# Reading a Nanobody Interface on a SpoVG Family Protein

The target is a bacterial SpoVG family protein, and the binder is a nanobody.

Target sequence: MNIEITSFTPYQKNTTLQGFLAVRLTEPGLEIRDIALHQKDGNRWLQLPAKPYKKASGGKGWSYILNFYEKERFQQFQSVTLEALDAFQRKDKGNKNDTKVQPNLF
Starting binder sequence: QVQLVESGGGLVQAGGSLRLSCAASGALSDLDDVTWFRQAPGKEREFVAAVEISDGDTTYLPSVKGRFTISRDNAKNTVYLQMSSLKPEDTAVYYCGGFWEDDDTGLPQIIYWGQGTQVTVSS

Here is the predicted structure of the unmutated complex.
């Protein structure tokens, strides 16, 4: 599974939510945006974009529009995406220079 | 279903002020958080300021702290970003995002982005 990270938007509150990423699955030519990155107790996971809904109890929940119908495919997607995100963030930190603004060409 | 619409952008000289509005089509109290983001040409979208809807607690990007104020008016279903002492580096498209938390897990997810409002600060 070939995944390219196209953006990462940090979220700077005291929550599990670290930010949002966008990916391209290059073979099908598919772009998925607003994937949530969560982290807690050394564990990271991804949350696919979803619609809010009210549960029968009156509480809040999520209705996913996108889903990997095989659990193994979703776990592969997470593993590959998180590895690609780590590489993306290392390049961004290593290339970051506080003195310049660079155009986003993607 | 809640929709968020940004307004109040425009052209302003450095040192000037603007107030952005993020108007919700439904009850603002259904959201857990409203956050302003911005994206300048050639840069990644960045966090600017957030407000917890229930208690009014706020968080700011360090470079805007003291110059920008986020606030909520639950009666008007609107979140504001008051910007003062504007600088050319504040030039960007400003977006508001609404957050909804799953009651069982406490996990937040962004549910809406507006189309954004352009802020241009000339020297």
């Amino acid at each position: 599974m070939n995944i390219e990270i196209t953006s990462f938007t940090p979220y700077q509150k005291n929550t599990t939510l670290q930010g949002f990423l966008a990916v391209r699955l290059t073979e099908p030519g598919l772009e998925i945006r607003d994937i949530a990155l969560h982290q807690k107790d050394g564990n990271r996971w991804l949350q696919l974009p979803a619609k809010p809904y009210k549960k029968a109890s009156g509480g809040k929940g999520w209705s996913y529009i996108l889903n990997f119908y095989e659990k193994e495919r979703f776990q592969q997607f997470q593993s590959v995406t998180l590895e690609a995100l780590d590489a993306f963030q290392r390049k961004d930190k290593g290339n970051k220079n506080d003195t310049k603004v660079q155009p986003n060409l993607f | 279903q809640v929709q968020l619409v940004e307004s109040g952008g425009g052209l302003v000289q450095a040192g000037g002020s603007l107030r952005l509005s993020c108007a919700a089509s439904g009850a603002l109290s259904d959201l857990d958080d409203v956050t302003w983001f911005r994206q300048a040409p050639g840069k990644e979208r960045e966090f600017v300021a957030a407000v917890e809807i229930s208690d009014g607690d706020t968080t700011y990007l360090p470079s805007v702290k003291g110059r920008f104020t986020i606030s909520r008016d639950n009666a008007k279903n609107t979140v504001y970003l008051q910007m003062s002492s504007l600088k050319p580096e504040d030039t960007a498209v400003y977006y508001c995002g609404g957050f909804w938390e799953d009651d069982d897990t406490g996990l937040p997810q962004i549910i809406y982005w507006g189309q954004g409002t352009q802020v241009t600060v000339s020297s």

Numbering runs sequentially along each chain as shown, not by an antibody scheme. Nothing here is measured: the structures are modelled, and each effect comes from comparing the interface scores that a structure prediction model gives.

## The site

The target offers a mostly strand-built face bordered by loops. One side holds Tyr11, Lys13, Leu17 and Phe20, a mix of greasy surface and positive charge. Across from it lie Pro52 and Trp62, with Lys54, Lys55 and Lys60 close by. His38, Trp45 and Gln47 form a third patch.

In the starting design, binder Asp33 in CDR1 makes a salt bridge with target Lys13 and a hydrogen bond to Tyr11. The long CDR3 covers much of the rest. Binder Phe99 meets Tyr11, Leu17 and Phe20, while Trp100 packs against Pro52 and Trp62. Asp102 and Asp104 pair with Lys55, Leu107 sits by Trp45, and Ile110 rests on Phe20.

Each mutant below starts from the best design so far. When changes come together, their separate shares stay unknown unless another mutant isolates them.

## p.Asp33Ile and p.Trp100Glu

This mutant joins p.Asp33Ile in CDR1 to p.Trp100Glu in CDR3, and its predicted effect is strongly negative. The starting design remains the best design so far. Asp33 had bridged to target Lys13, and Trp100 had packed on Pro52, Lys54, Lys60 and Trp62. The model cannot place either new side chain reliably. A likely reason is that isoleucine has no charge to offer Lys13, while glutamate gives up a broad aromatic surface.

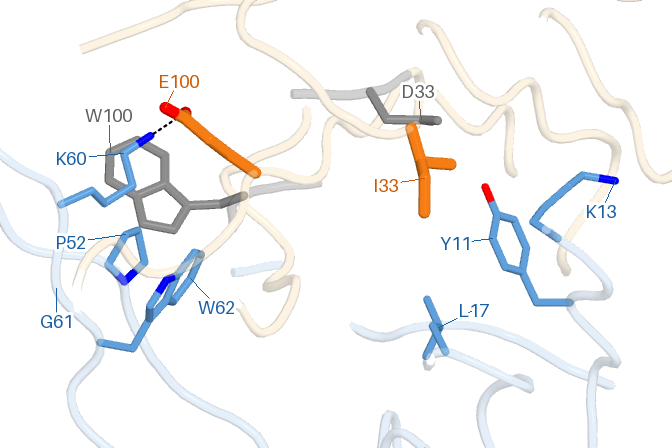
Close-up of p.Trp100Glu and p.Asp33Ile, with old binder side chains in gray, new ones in orange and target residues, including Lys13, Pro52 and Trp62, in blue. Here and below, any dashes link polar atoms that lie close in one sampled model; the discussion ignores those that don't recur across predictions.

## p.Asp33Thr, p.Glu52Asp and p.Phe99Tyr

With p.Asp33Thr in CDR1, p.Glu52Asp in CDR2 and p.Phe99Tyr in CDR3, the modelled interface deteriorates, and the mutant is set aside. Binder Thr33 only grazes target Tyr11 and no longer bridges to Lys13. Asp52 keeps the salt bridge to Lys13 that Glu52 had. Tyr99 still packs on Tyr11 and Leu17 but leaves Phe20. Binder Asp57 gains a bridge to Lys13, which evidently does not make up the difference. The loss of charge at position 33 probably contributes.

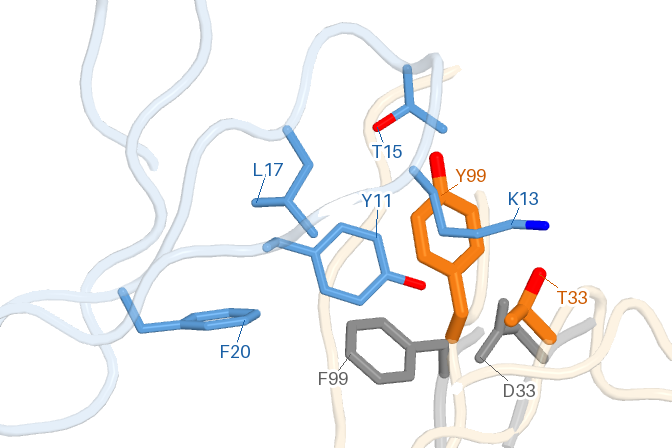
Close-up of p.Phe99Tyr and p.Asp33Thr near target residues Tyr11, Lys13, Leu17 and Phe20.

## p.Asp33Ser, p.Thr59Ile and p.Ile110Leu

The combination of p.Asp33Ser, p.Thr59Ile in CDR2 and p.Ile110Leu in CDR3 is computed to be highly unfavorable, so the best design so far does not change. Before, Asp33 held target Lys13, Thr59 made slight contact with Gln12 and Lys13, and Ile110 packed on Phe20. No new contact can be read with confidence. Serine, being uncharged, cannot replace the salt bridge, which may explain part of the drop.

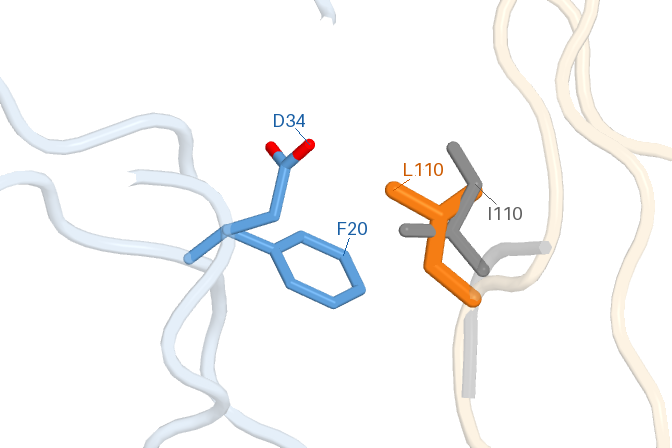
Close-up of p.Ile110Leu beside target residues Phe20 and Asp34.

## p.Asp104Pro, p.Ile110Val and p.Tyr112Arg

Three CDR3 changes, p.Asp104Pro, p.Ile110Val and p.Tyr112Arg, give a large predicted loss, and none is kept. Asp104 had paired with target Lys55, Ile110 had packed on Phe20, and Tyr112 had lightly touched Pro52. The new side chains have no dependable placement. Proline carries no charge for Lys55, a plausible part of the cost.

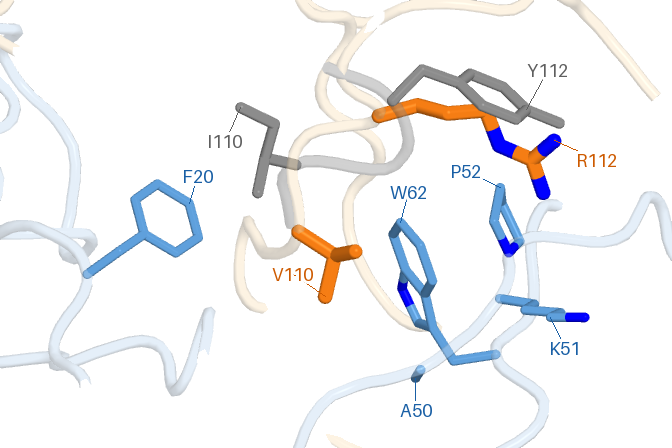
Close-up of p.Ile110Val and p.Tyr112Arg near target residues Phe20, Pro52 and Trp62.

## p.Pro108Leu and p.Ile111Val

For p.Pro108Leu and p.Ile111Val, both in CDR3, the predicted effect is positive. This mutant becomes the best design so far, so Leu108 and Val111 carry forward. Pro108 had packed on target Leu17; Leu108 packs on Tyr11 instead. Val111 keeps the contacts of Ile111 with Pro52 and Trp62. Elsewhere, binder Thr35 gains a hydrogen bond to Tyr11, and Tyr112 now packs on Pro52. Both new residues remain nonpolar, which seems to suit these greasy surroundings, though the contacts do not show which change matters more.

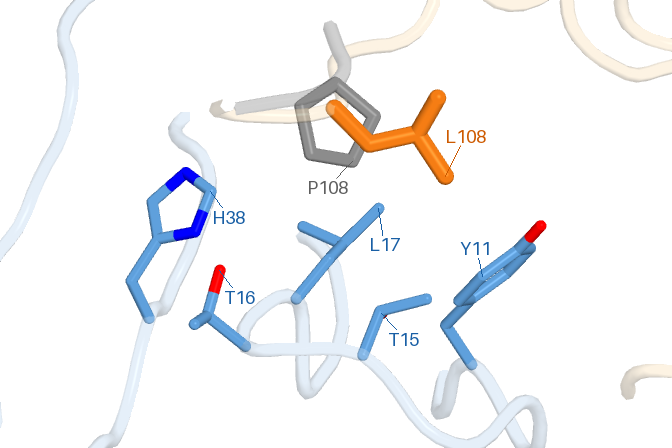
Close-up of p.Pro108Leu with target residues Tyr11, Thr15, Leu17 and His38.

## p.Asp102Phe and p.Gln109Trp

Adding p.Asp102Phe and p.Gln109Trp, again in CDR3, makes the modelled interface worse, and the best design so far stands. Phe102 trades the salt bridge with target Lys55 for packing on Lys60, Gly61 and Trp62. Gln109 had bonded to the backbone of Asp34 and packed on Gln47 and Trp62; Trp109 turns up against Phe20 and Ala50. The whole binder shifts, and Trp100 loses Trp62. Tryptophan's much larger size at position 109 may be what forces the move.

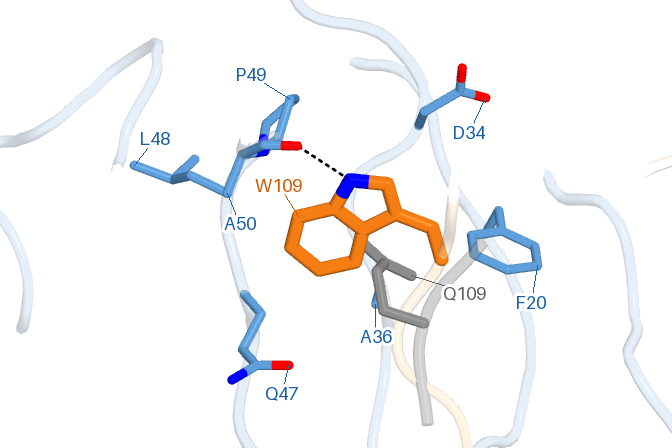
Close-up of p.Gln109Trp among target residues Phe20, Asp34, Gln47 and Ala50.

## p.Leu108Tyr and p.Val111Ile

Here p.Leu108Tyr is paired with p.Val111Ile, which restores the starting residue at 111. The pair is computed to be unfavorable and is not kept. Tyr108 actually gains contacts, packing on target Tyr11 and Leu17 and hydrogen-bonding to Lys13, while Ile111 touches the same Pro52 and Trp62 as valine did. Binder Thr35 loses its hydrogen bond to Tyr11, and Tyr112 loses Pro52. Those losses may outweigh the gains, but the contacts do not settle the matter.

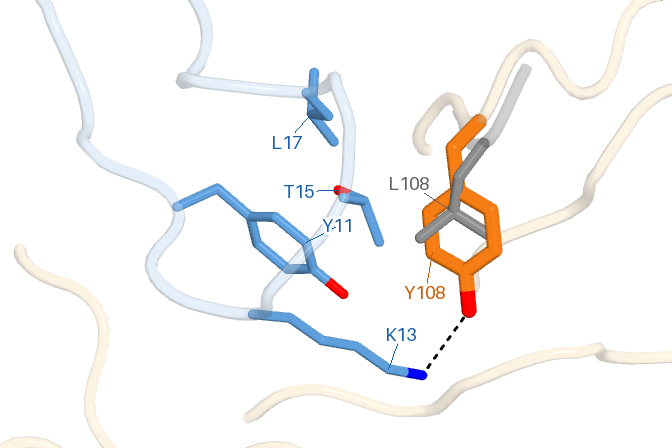
Close-up of p.Leu108Tyr near target residues Tyr11, Lys13 and Leu17.

## p.Asp30Glu and p.Asp102Phe

Together, p.Asp30Glu in CDR1 and p.Asp102Phe in CDR3 have a predicted effect close to neutral, so the best design so far is retained. Glu30 keeps the salt bridge to target Lys54 and the backbone hydrogen bond to Lys60, as expected when one acid replaces another. Phe102 gives up Lys55 but packs on Pro52, Lys60, Gly61 and Trp62. Greasy contact at 102 may roughly offset the lost charge pair.

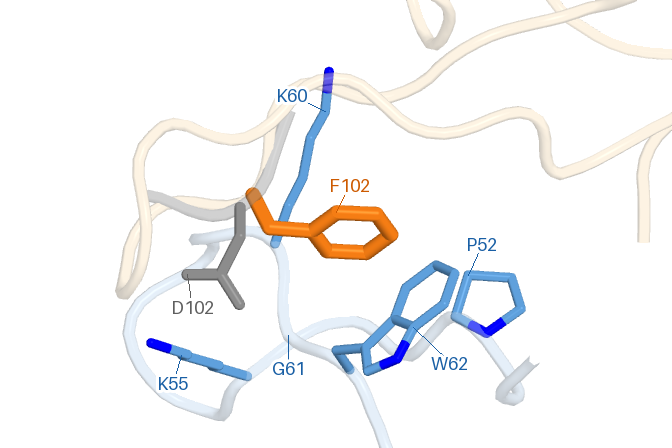
Close-up of p.Asp102Phe with target residues Pro52, Lys55, Lys60 and Trp62.

## p.Phe99Tyr and p.Ile110Phe

The CDR3 changes p.Phe99Tyr and p.Ile110Phe bring a severe predicted deterioration and are dropped. Tyr99 keeps target Phe20 but loses Tyr11 and Leu17. Phe110 leaves Phe20 and has only faint contact with Asp34, Ala50 and Pro52. Binder Thr35 also loses its hydrogen bond to Tyr11. The bulkier ring at 110 may simply fit poorly where isoleucine sat.

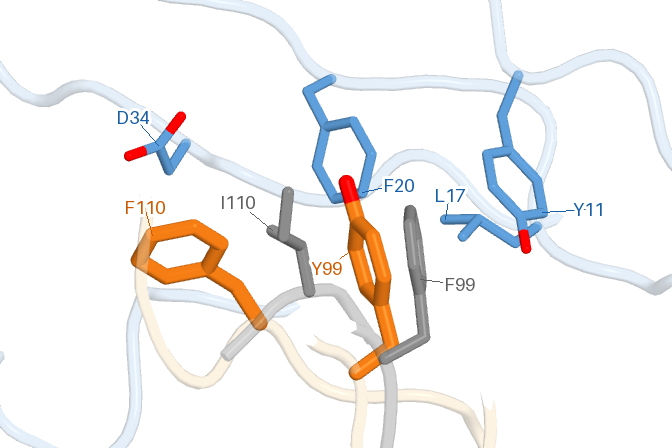
Close-up of p.Phe99Tyr and p.Ile110Phe around target residues Tyr11, Leu17, Phe20 and Asp34.

## p.Phe99Ile, p.Asp102Lys and p.Asp103Gln

With p.Phe99Ile, p.Asp102Lys and p.Asp103Gln, three neighbors in CDR3, the modelled interface improves. All three changes carry forward into the new best design so far. Ile99 keeps target Tyr11 but gives up Leu17 and Phe20. Lys102 loses the bridge to Lys55 and still packs on Trp62. Gln103 preserves every contact of Asp103 with Gly59 and Lys60, so its amide can evidently stand in for the acid. Binder Leu107 gains Trp62. These contacts alone do not explain the gain.

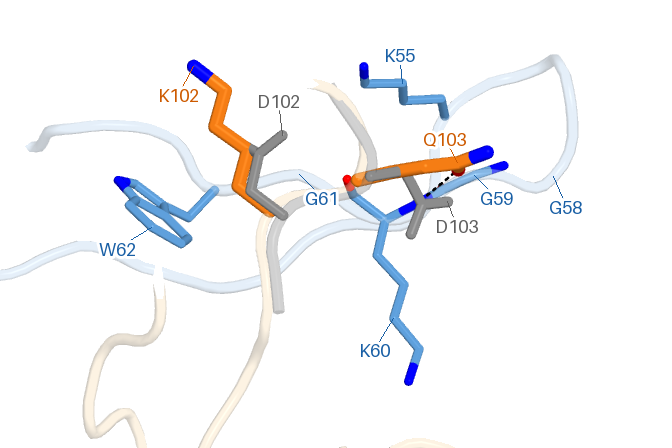
Close-up of p.Asp103Gln and p.Asp102Lys near target residues Lys55, Gly59, Lys60 and Trp62.

## p.Gln103Glu and p.Tyr112Asn

Putting an acid back at 103 with p.Gln103Glu, alongside p.Tyr112Asn, has a negative predicted effect. Gln103 and Tyr112 therefore stay. Glu103 retains Gly59 and the backbone-to-backbone hydrogen bond with target Lys60, but loses its side chain's bond to the Lys60 backbone. Asn112 finds no lasting contact in place of Pro52. Asparagine is small and polar, a weak substitute for tyrosine's ring against proline.

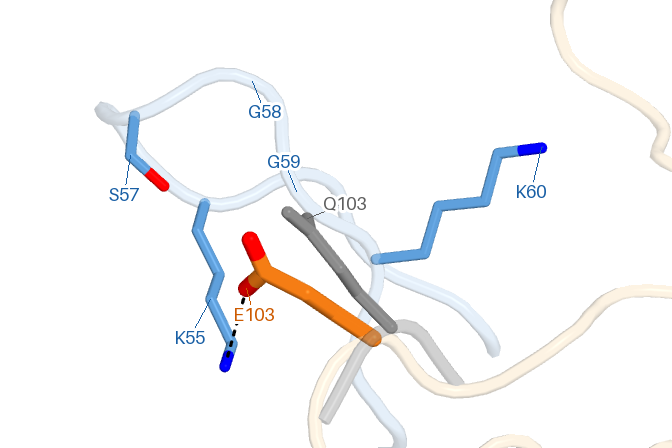
Close-up of p.Gln103Glu beside target residues Lys55, Gly59 and Lys60.

## p.Ile99Ala and p.Leu107Thr

Shrinking one CDR3 side chain with p.Ile99Ala and making another more polar with p.Leu107Thr is computed to be very unfavorable, and the best design so far is unchanged. Ile99 had packed on target Tyr11, and Leu107 on His38, Trp45 and Trp62. The model gives no trustworthy position for the replacements. Both offer less greasy surface, which probably hurts.

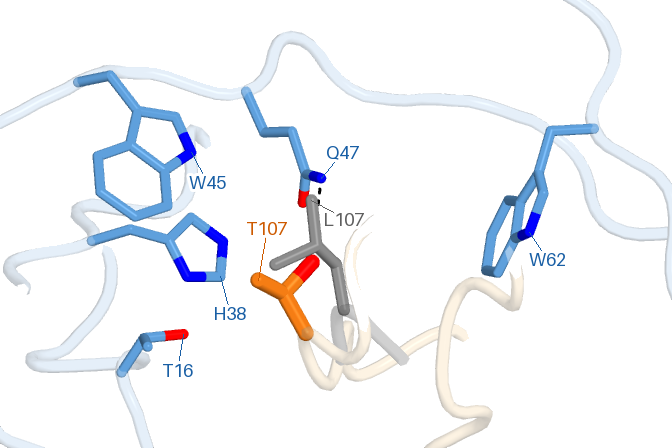
Close-up of p.Leu107Thr with target residues His38, Trp45, Gln47 and Trp62.

## p.Thr35Trp and p.Ala50Leu

Two enlargements, p.Thr35Trp in CDR1 and p.Ala50Leu in CDR2, produce a steep predicted decline, so neither is adopted. Thr35 had packed on target Tyr11 and hydrogen-bonded to it, while Ala50 had touched it only lightly. Where the larger side chains would settle is unclear. Crowding by the added bulk is a reasonable suspicion, no more.

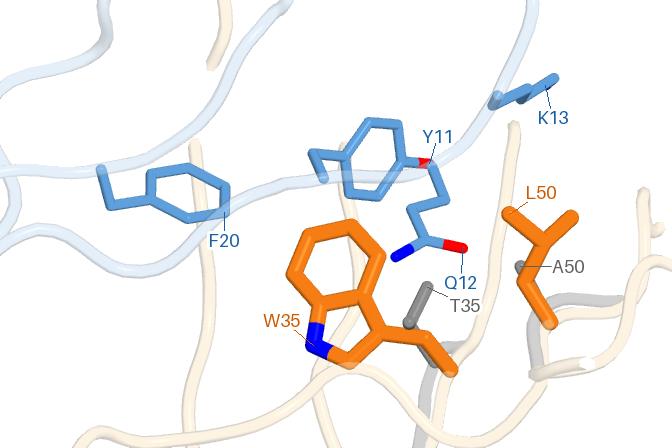
Close-up of p.Thr35Trp and p.Ala50Leu near target residues Tyr11, Lys13 and Phe20.

## p.Leu107Gly, p.Ile110Phe and p.Tyr112Trp

In the CDR3 mutant p.Leu107Gly, p.Ile110Phe and p.Tyr112Trp, the modelled interface deteriorates sharply, and the previous residues remain. Gly107 keeps only a backbone hydrogen bond to target His38, losing the packing on His38, Trp45 and Trp62. Phe110 swings from Phe20 and Asp34 to Ala50, Lys51, Pro52 and Trp62. Trp112 still packs on Pro52. The binder shifts as a whole, and glycine's missing side chain likely weakens its hold.

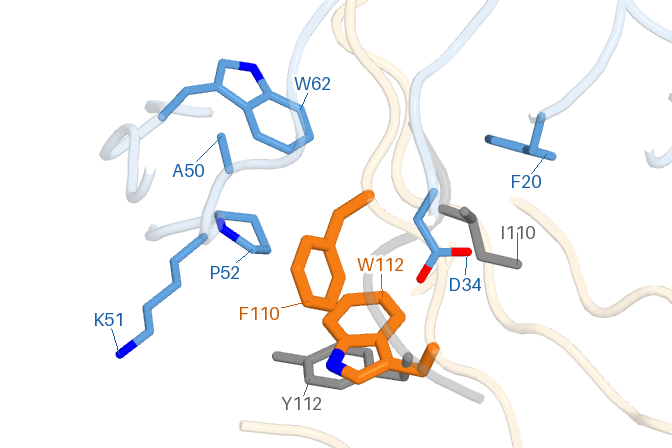
Close-up of p.Ile110Phe and p.Tyr112Trp among target residues Phe20, Asp34, Pro52 and Trp62.

## p.Thr59Tyr and p.Trp100Met

Pairing p.Thr59Tyr in CDR2 with p.Trp100Met in CDR3 is computed to be favorable. The mutant becomes the best design so far, carrying Tyr59 and Met100 forward. Tyr59 packs on target Lys13, as Thr59 did. Met100 keeps Pro52, Lys60 and Trp62 but loses Tyr53 and the hydrogen bond to the Gly61 backbone. Binder Asp30 and Asp32 lose their salt bridges, while Ile99 regains Phe20 and Lys102 gains Gln47 and a hydrogen bond to Tyr64. Perhaps these gains outweigh the lost charge pairs.

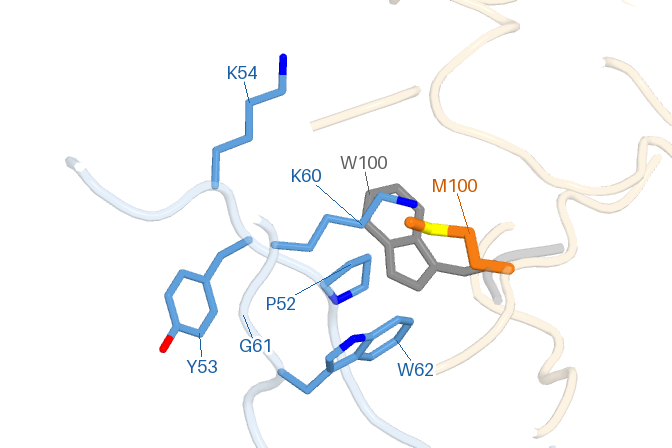
Close-up of p.Trp100Met near target residues Pro52, Tyr53, Lys60 and Trp62.

## p.Asp33Val, p.Lys102Asp and p.Leu107Tyr

The mutant with p.Asp33Val, p.Lys102Asp and p.Leu107Tyr has a strongly negative predicted effect and is discarded. It replaces Asp33, with its salt bridge to target Lys13; Lys102, with its bond to Tyr64; and Leu107, which packs on His38, Trp45 and Gln47. The new arrangement is too uncertain to interpret. Valine's lack of charge opposite Lys13 is one probable cost.

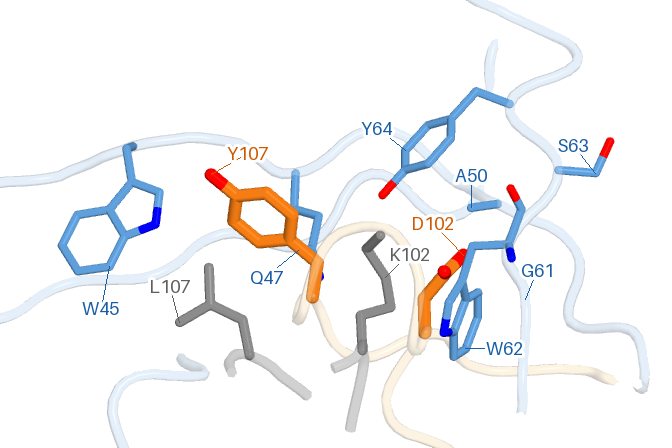
Close-up of p.Lys102Asp and p.Leu107Tyr, laid onto the earlier design's pose, near target residues Trp45, Gln47, Trp62 and Tyr64.

## p.Ile99Gly and p.Lys102Asp

When p.Ile99Gly accompanies p.Lys102Asp, the predicted loss is again large, and Ile99 and Lys102 stay. Gly99 holds neither target Tyr11 nor Phe20. Asp102 recovers the bridge to Lys55 but loses Gln47 and Tyr64. Binder Asp32 and Asp104 also regain salt bridges, to Lys60 and Lys55. Even three charge pairs do not rescue the model, perhaps because glycine leaves a greasy contact empty.

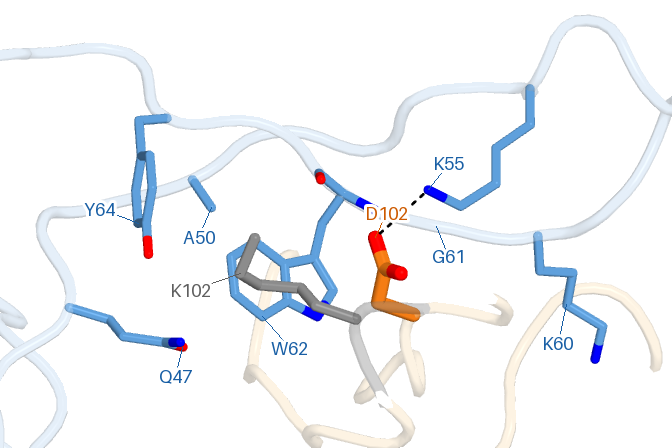
Close-up of p.Lys102Asp with target residues Gln47, Lys55, Trp62 and Tyr64.

## p.Tyr59Gln and p.Ile110Tyr

Finally for CDR2 and CDR3, p.Tyr59Gln with p.Ile110Tyr is computed to be markedly unfavorable, so both earlier residues are kept. Gln59 still packs on target Lys13. Tyr110 abandons Phe20 and Asp34 for Pro52 and Trp62, and binder Thr35 loses its hydrogen bond to Tyr11. Tyrosine's larger, more polar side chain may be a poor match for isoleucine's place.

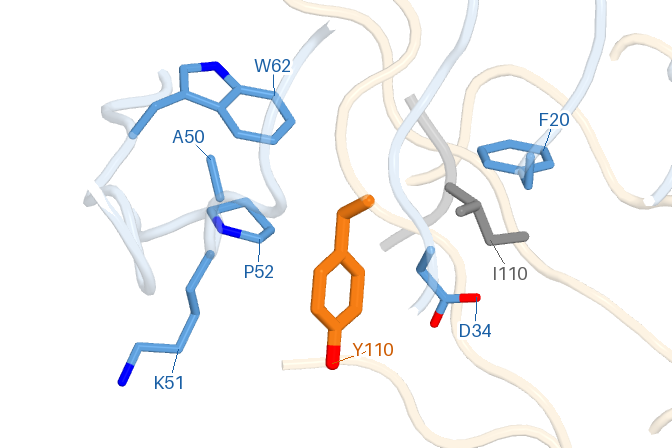
Close-up of p.Ile110Tyr near target residues Phe20, Asp34, Pro52 and Trp62.

## The overall best design

The overall best is the mutant that brought in Tyr59 and Met100. It also carries Ile99, Lys102, Gln103, Leu108 and Val111, and its modelled interface is far better than the starting one.

Final binder sequence: QVQLVESGGGLVQAGGSLRLSCAASGALSDLDDVTWFRQAPGKEREFVAAVEISDGDTYYLPSVKGRFTISRDNAKNTVYLQMSSLKPEDTAVYYCGGIMEKQDTGLLQIVYWGQGTQVTVSS

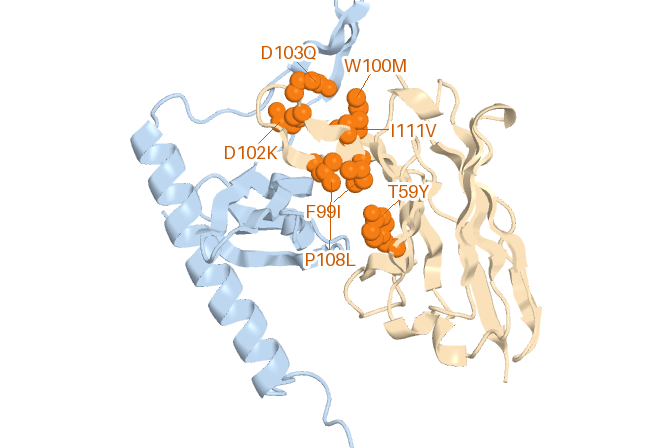
The whole final complex, with the target in pale blue, the binder in pale orange and the side chains that differ from the start as orange spheres.

## What this target wants from a binder

Every mutant combined changes, so these lessons are what the predictions favor, not proven rules.

At binder position 33, they favor an acid facing target Lys13. Isoleucine, threonine, serine and valine all appear in losing mutants. Position 35 seems to want something small beside Tyr11, though tryptophan was tried only once, with another change.

The greasy core of CDR3 calls for side chains of the right size. Position 99 does best with isoleucine against Tyr11 and Phe20; tyrosine, alanine and glycine all sit in losing mutants. Position 107 favors leucine near His38 and Trp45, over threonine, glycine or tyrosine. Position 110 favors isoleucine on Phe20: leucine, valine, phenylalanine and tyrosine never accompany a gain. Leucine at 108 and valine at 111 arrived together, and reversing 111 while placing tyrosine at 108 cost some of the predicted benefit.

Near Pro52 and Trp62, position 100 accepts methionine, whereas glutamate appears in a poor mutant. Tyrosine at 112 is best left alone. Lysine at 102 can reach Gln47, Trp62 and Tyr64, and both mutants that return it to aspartate fare badly. Glutamine at 103 suits Gly59 and Lys60.

The broader caution concerns charge. The target's many lysines invite acids, yet extra salt bridges did not guarantee a better prediction. The models favor keeping the acid at 33, filling the greasy patches with well-sized side chains, and avoiding both gaps and excess bulk.